Substitutions in a minibinder against a euryarchaeal tyrosine phosphatase domain protein

The target is a tyrosine specific protein phosphatases domain-containing protein from unclassified Euryarchaeota.

Target sequence: MLYYTIDGGRLGGLPGPAYMEWDFARLRRMGYSVVVSLECDRLNVFEIQDAGFEHKRICVPDFTAPTLDQIDEFLAFVDAKLAERKKVLVHCFAGRGRTGTMLAAYLVHTGMSAESAIREIRERASAAYGSTRGVIEPEQEETLYQYERRIREP

Starting binder sequence: MTEEERLEREIDALVDLKMRLMEEFYDSGFAPEIKARGKAVQEQVAERERRLEAARRARRAAQ

All structures and effects here are computed rather than measured, with each outcome coming from a comparison of predicted interfaces.

The first mutant, K18->W, gives a large predicted loss against the starting binder, which is our initial template. K18, on the binder's first helix, lies against the target's D62 and F63 and forms a salt bridge with D62. With tryptophan there, the binder cannot be placed reliably. Lysine offers both a slim carbon chain for F63 and a positive tip for D62, so the missing charge, the extra bulk or both could be responsible.

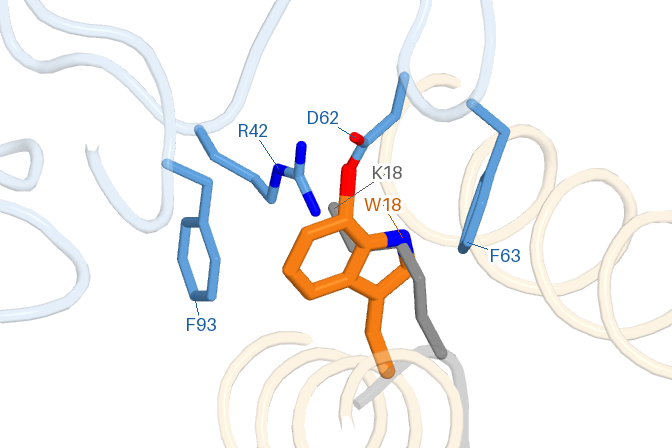
K18->W near the target's R42, D62, F63 and F93, with the old side chain in gray, the new one in orange and target residues in blue. Dashes in these pictures mark polar contacts in a single prediction; some don't hold up in repeat predictions, and the text doesn't count them.

Y26->M + K39->E produces a predicted gain. On the first helix, methionine keeps the tyrosine's contacts with the target's R133 and G134, so that spot does not seem to need a ring. On the second helix, position 39 moves from the target's F63 to T64, and its new negative charge sits near the target's E139, which would ordinarily be unfavorable. The binder's K35 also gives up a salt bridge with the target's E137 and gains a hydrogen bond to the F63 backbone. That rearrangement may help, but the two substitutions cannot be judged separately. This mutant becomes the template.

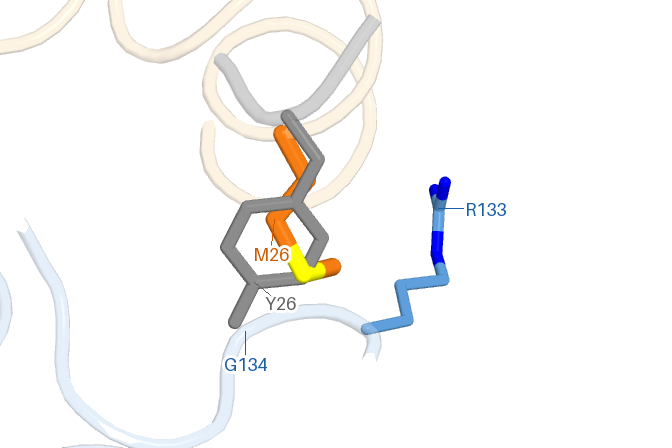
Y26->M beside the target's R133 and G134.

With F30->Y + Q42->L, the prediction is essentially unchanged. Position 30, in the loop between the binder's helices, rests on the target's E137 and P138 with either aromatic ring. On the second helix, Q42 has a hydrogen bond to the target's D41 and touches D62, while leucine drops that bond and lies against P61 and D62. The binder's I11 picks up the target's R42, and its E39 leaves T64. These small trades may simply cancel, and neither substitution is kept.

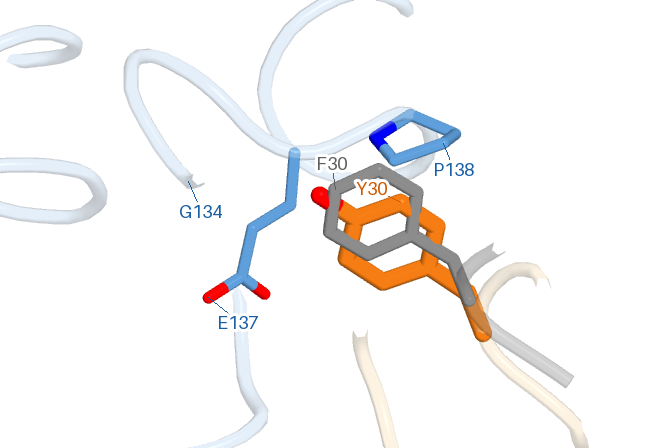
F30->Y with the target's G134, E137 and P138.

For F25->N, the result is a large predicted loss. The binder's F25, on the first helix, sits against the target's F63, and the asparagine mutant has no dependable docked arrangement. A short polar amide is a poor stand-in for a broad ring, which suggests that covering F63 from this position matters a good deal.

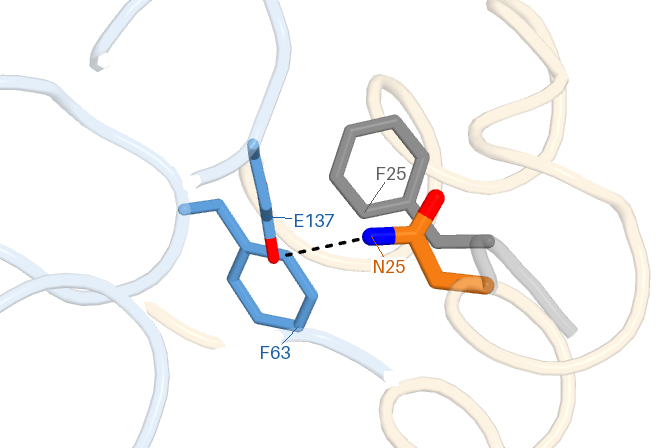
F25->N near the target's F63 and E137.

G38->S + E49->I also comes out as a large predicted loss. Both positions are on the second helix, where G38 only grazes the target's F63 and E49 touches the target's D41 despite their shared charge. The mutant's placement is too uncertain to read new contacts from. Serine might crowd a tight spot, or isoleucine might suit the charged surface poorly, but this pair cannot tell us which. The template stays as it is.

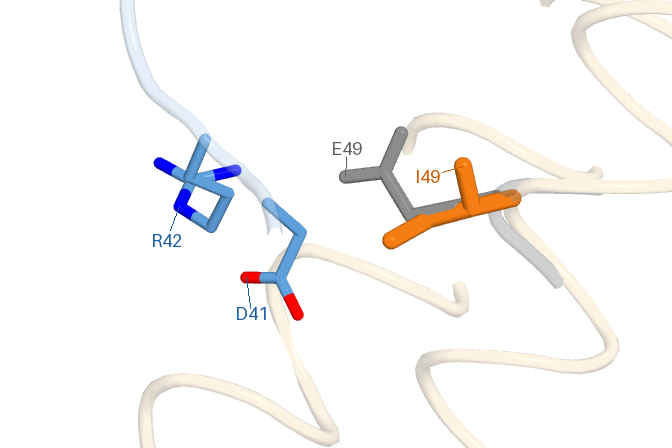
E49->I near the target's D41 and R42, with the mutant laid onto the earlier design's pose.

L21->Q leads to a large predicted loss. L21, on the first helix, makes only glancing contact with the target's F63, yet the glutamine mutant finds no convincing position on the target. So slight a contact hardly explains the result. One possibility is that leucine supports the binder's own helix packing, or holds in place the neighbors that cover F63.

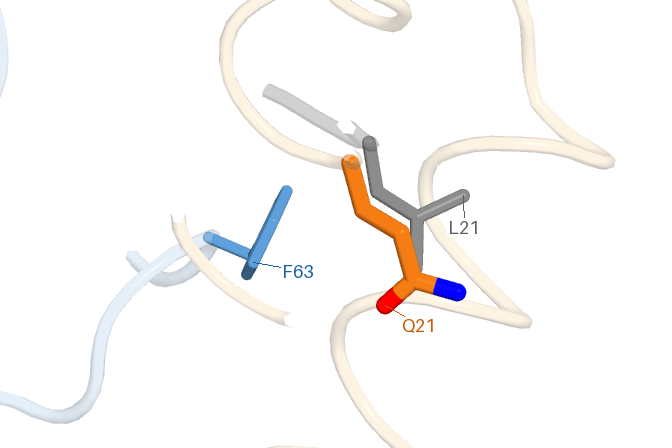
L21->Q next to the target's F63.

A large predicted loss follows from L21->D + E39->S as well. The template's L21 is at the edge of the target's F63, and its E39 touches T64 near E139; the mutant yields no trustworthy complex. Serine removes a potential repulsion, but any benefit is invisible here. Given the glutamine result, I suspect the aspartate, which puts a charge at a hydrophobic position and is a poor helix former, though the serine is not cleared.

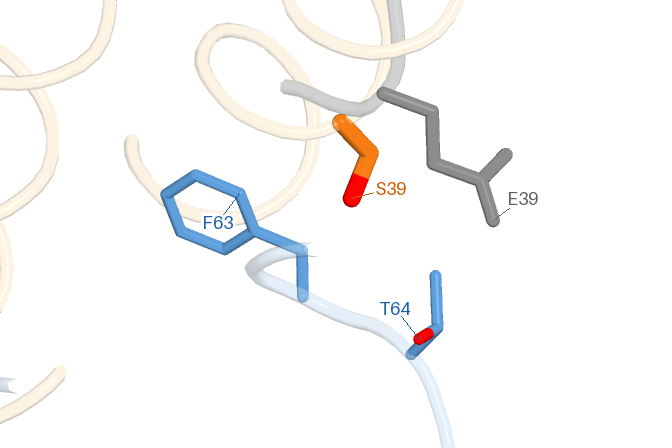
E39->S near the target's F63 and T64.

E49->D brings a predicted gain. In the template, E49 presses on the target's D41 with their negative charges close together. Aspartate, one carbon shorter, still touches D41 but without that close approach of like charges, and it also contacts the target's R42 and hydrogen bonds to its backbone. Elsewhere, the binder's I11 meets R42 and the binder's Q42 reaches the target's P61. The shorter reach appears to put the same acidic group in a better place. D49 is carried forward in the new template.

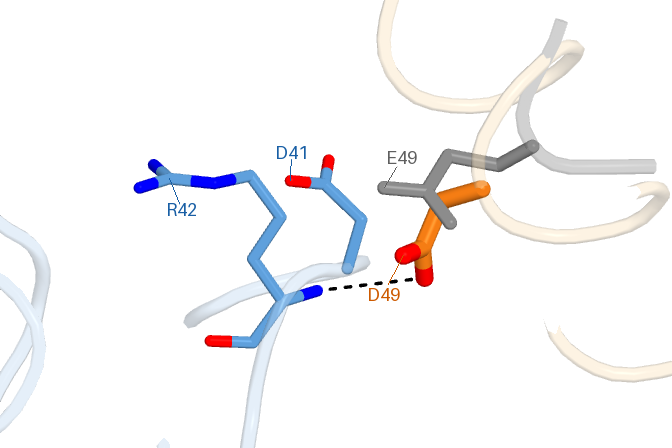
E49->D beside the target's D41 and R42.

Combining V15->E + F30->V results in a large predicted loss. V15, on the first helix, leans on the target's R42, while the loop residue F30 covers the target's E137 and P138. No reliable binding arrangement emerges for the mutant. It alters nonpolar contacts at opposite ends of the interface, adding a charge at one and shrinking a ring at the other, so either change could be at fault.

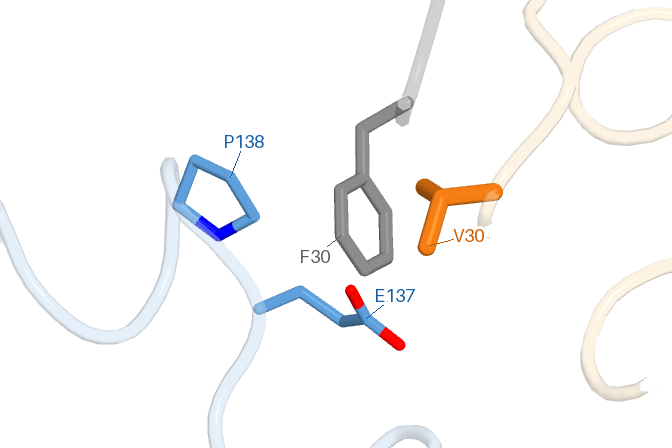
F30->V near the target's E137 and P138.

On its own, V15->D causes a large predicted loss. An acid beside the target's R42 might look like a ready salt bridge, but the valine's contact gives way to a binder with no well-defined placement. Arginine has a long nonpolar stem, and valine may be serving that part of it. Aspartate would be costly to bury and could also weaken the helix. This makes the glutamate in the previous mutant a plausible culprit, without proving it.

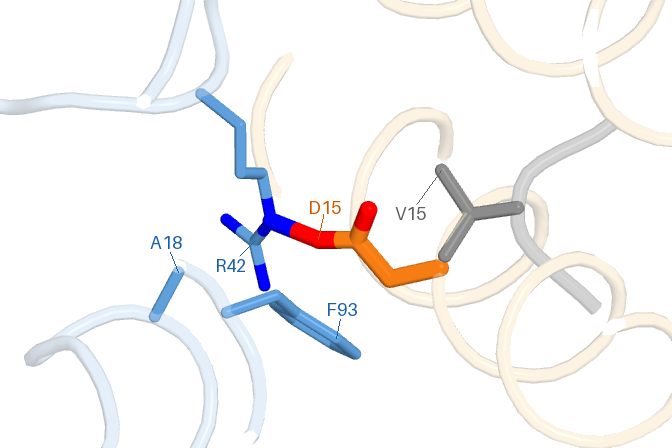
V15->D with the target's A18, R42 and F93.

The mutant L21->V + F25->M shows a large predicted loss. Both new side chains touch the target's F63, and valine does so more clearly than the leucine did. The binder's K18 gains contact with the target's F93, while the binder's Q42 loses P61. These contacts do not account for the size of the drop. Methionine may be a poor replacement for a flat ring, or the branched valine may disturb the helix; staying hydrophobic is evidently not enough.

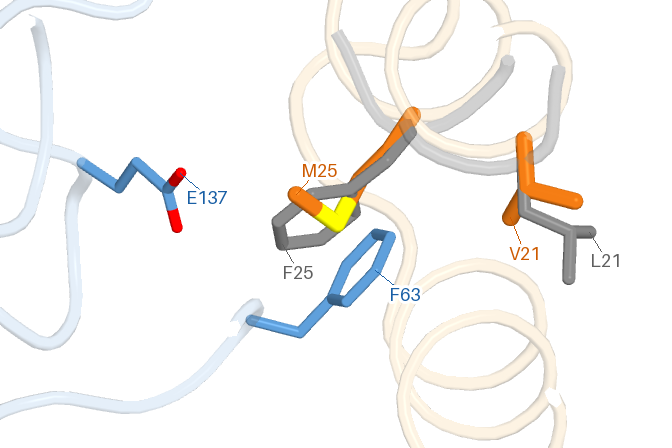
F25->M and L21->V near the target's F63 and E137.

Q42->M registers a predicted loss, though a more moderate one. The binder's glutamine hydrogen bonds to the target's D41 and lies along P61 and D62, whereas methionine settles against D62 and F63. The binder's D49 also loses its bond to the backbone of the target's R42. A new salt bridge from the binder's D12 to R42, and relief of the like-charge approach between the binder's E39 and the target's E139, do not make up the difference. The lost hydrogen bonds may contribute, but leucine gave up the D41 bond in an earlier pair without a net penalty, so that bond is unlikely to be the whole story.

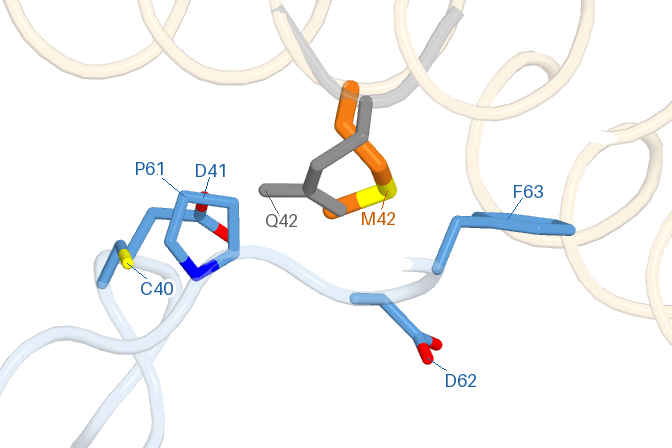
Q42->M among the target's C40, D41, P61, D62 and F63.

I11->T + A46->G makes no appreciable difference to the prediction. Threonine on the first helix keeps the isoleucine's contact with the target's R42, and glycine on the second helix, like alanine, just brushes the target's D41. The binder's D12 gains a salt bridge with R42. Both positions seem to tolerate a smaller residue, at least together, and the template is retained.

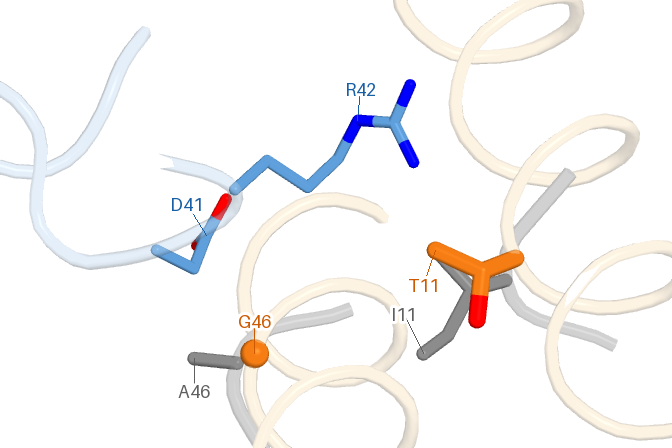
I11->T and A46->G near the target's D41 and R42.

From F25->L + Q42->L comes a large predicted loss. The pair removes the ring that meets the target's F63 and the amide that bonds to the target's D41, and the resulting complex is too uncertain to interpret. Q42->L was tolerated alongside F30->Y on an earlier template, so suspicion falls mainly on F25->L. That would fit a need for an aromatic side chain at position 25.

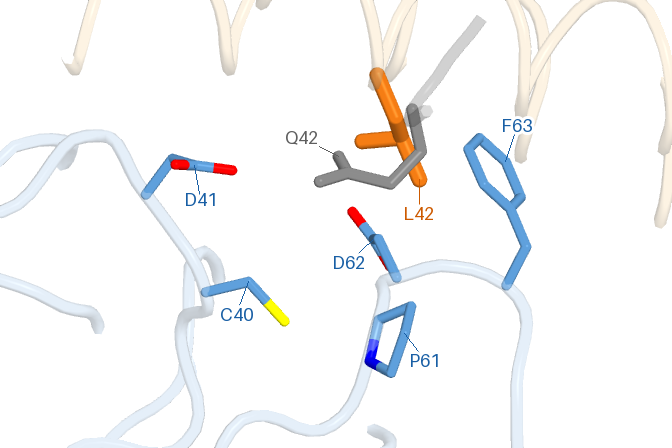
Q42->L with the target's C40, D41, P61, D62 and F63.

F25->A + D49->R ends in a large predicted loss. Alanine makes no consistent contact where phenylalanine met the target's F63. Arginine does form a salt bridge with the target's D41, but gives up the aspartate's contacts with R42, and the binder shifts. Its D12 and D16 now pair with the target's R42 and its V15 touches D41, while its I11 leaves R42, its K18 leaves F63 and its E23 loses a salt bridge with the target's R133. The new ion pairs apparently cannot compensate for what is lost, although the blame cannot be divided between the substitutions.

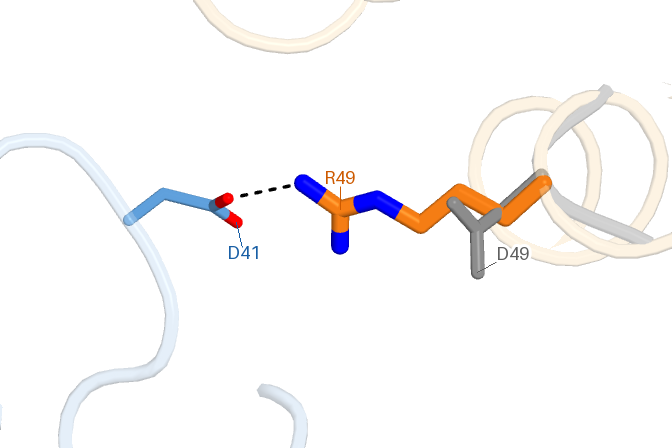
D49->R beside the target's D41, with the old binder laid onto the new pose.

F25->Y + A46->E yields a predicted gain. Tyrosine preserves the aromatic contact with the target's F63. Glutamate reaches further than alanine, which scarcely met D41, and lies against both C40 and D41 of the target; the binder's V45 now touches D41 too. Two like-charge approaches appear, between the binder's E46 and the target's D41 and between the binder's K18 and the target's R42. Broader contact may outweigh them, or the tyrosine may supply the benefit. Both substitutions enter the template.

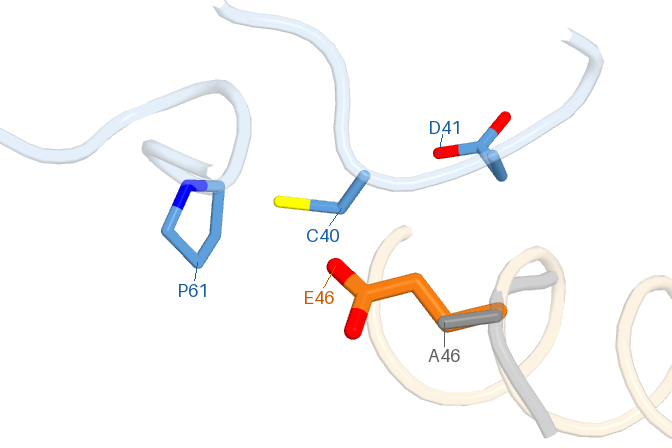
A46->E near the target's C40, D41 and P61.

With L21->M + Q42->K, there is a large predicted loss. The template's L21 skims the target's F63, and its Q42 bonds to the target's D41 while touching P61 and D62. Lysine might seem well suited to those two aspartates, but the mutant does not dock convincingly. Every mutant that replaces L21 has fared badly and Q42 has proved sensitive too, so neither substitution can be singled out.

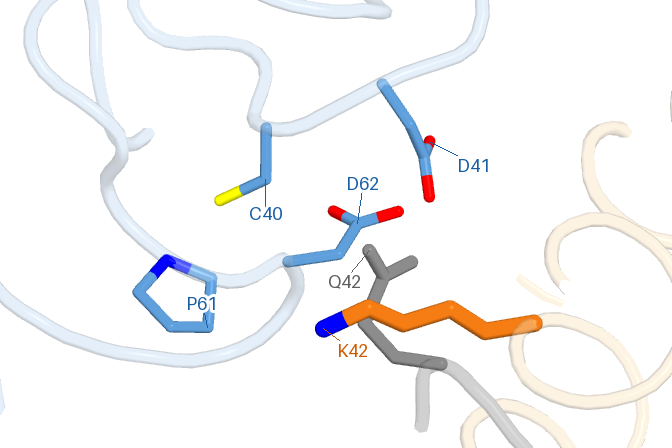
Q42->K with the target's C40, D41, P61 and D62.

D27->W gives a large predicted loss. D27, near the end of the first helix, forms a salt bridge with the target's R133, whereas tryptophan finds no lasting contact with the target. The binder's K18 is no longer close to the like-charged R42 of the target, but that does not rescue the mutant. The simplest reading is that the acid helps anchor this end of the binder.

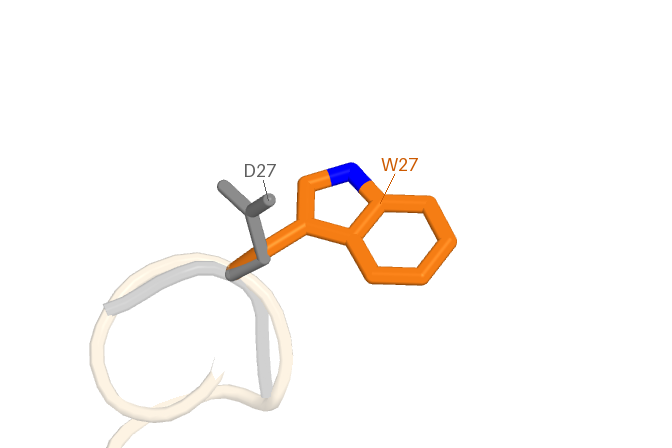
D27->W, with the old binder laid onto the new pose and no target residue close enough to be drawn.

The effect of G38->Y is a large predicted loss. Glycine hardly touches the target's F63, while tyrosine contacts D62, F63 and F93 and hydrogen bonds to D62. However, the binder moves: its I11 and V15 both leave the target's R42, I11 goes to the target's L43, and its K18 and M19 pick up the target's F93 and Y19, respectively. The ring probably wedges into a space that needs to stay clear. The earlier loss in the mutant containing G38->S is consistent with that reading.

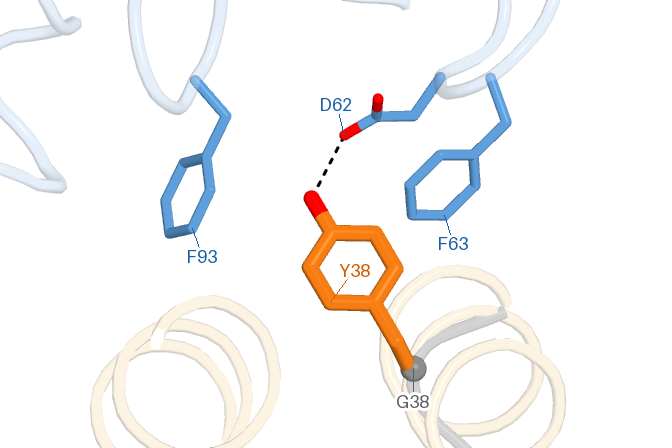
G38->Y among the target's D62, F63 and F93, with the old binder laid onto the new pose.

The best design overall is the template carrying F25->Y + Y26->M + K39->E + A46->E + E49->D. It shows a large predicted gain over the starting binder, and its interface is modelled with confidence.

Final binder sequence: MTEEERLEREIDALVDLKMRLMEEYMDSGFAPEIKARGEAVQEQVEERDRRLEAARRARRAAQ

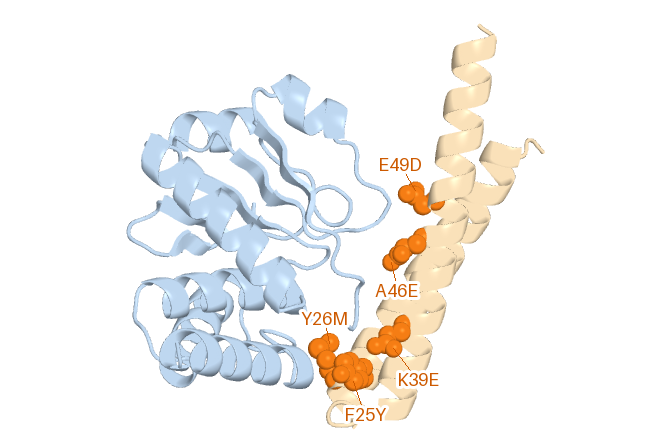
The whole final complex, with the target in pale blue, the binder in pale orange and the side chains that differ from the start as orange spheres.

The predictions favor a binder that closely surrounds the target's F63. That means an aromatic ring, phenylalanine or tyrosine, at binder position 25, leucine at 21, and glycine at 38 to leave room. K18 pairs with the target's D62 while touching F63. The binder's M22 and K35 also meet F63, and its M19 meets the target's F93, though these positions were not varied.

Around the target's D41 and R42, the favored binder residues are a nonpolar valine at 15, glutamine at 42 and a short acid at 49, with glutamate at 46 accepted as part of a beneficial pair. At the other end, the target's R133 is met by the binder's acids E23 and D27, with M26 alongside, and an aromatic ring at 30 covers the target's E137 and P138.

The predictions argue against bulky rings at binder positions 18, 27 and 38, acids at 15, polar residues at 21, and nonaromatic residues at 25. They also give little reason to count on an extra salt bridge or to reject every like-charge neighbor, since preserving the fit around the target's F63, R42 and R133 appears to matter more.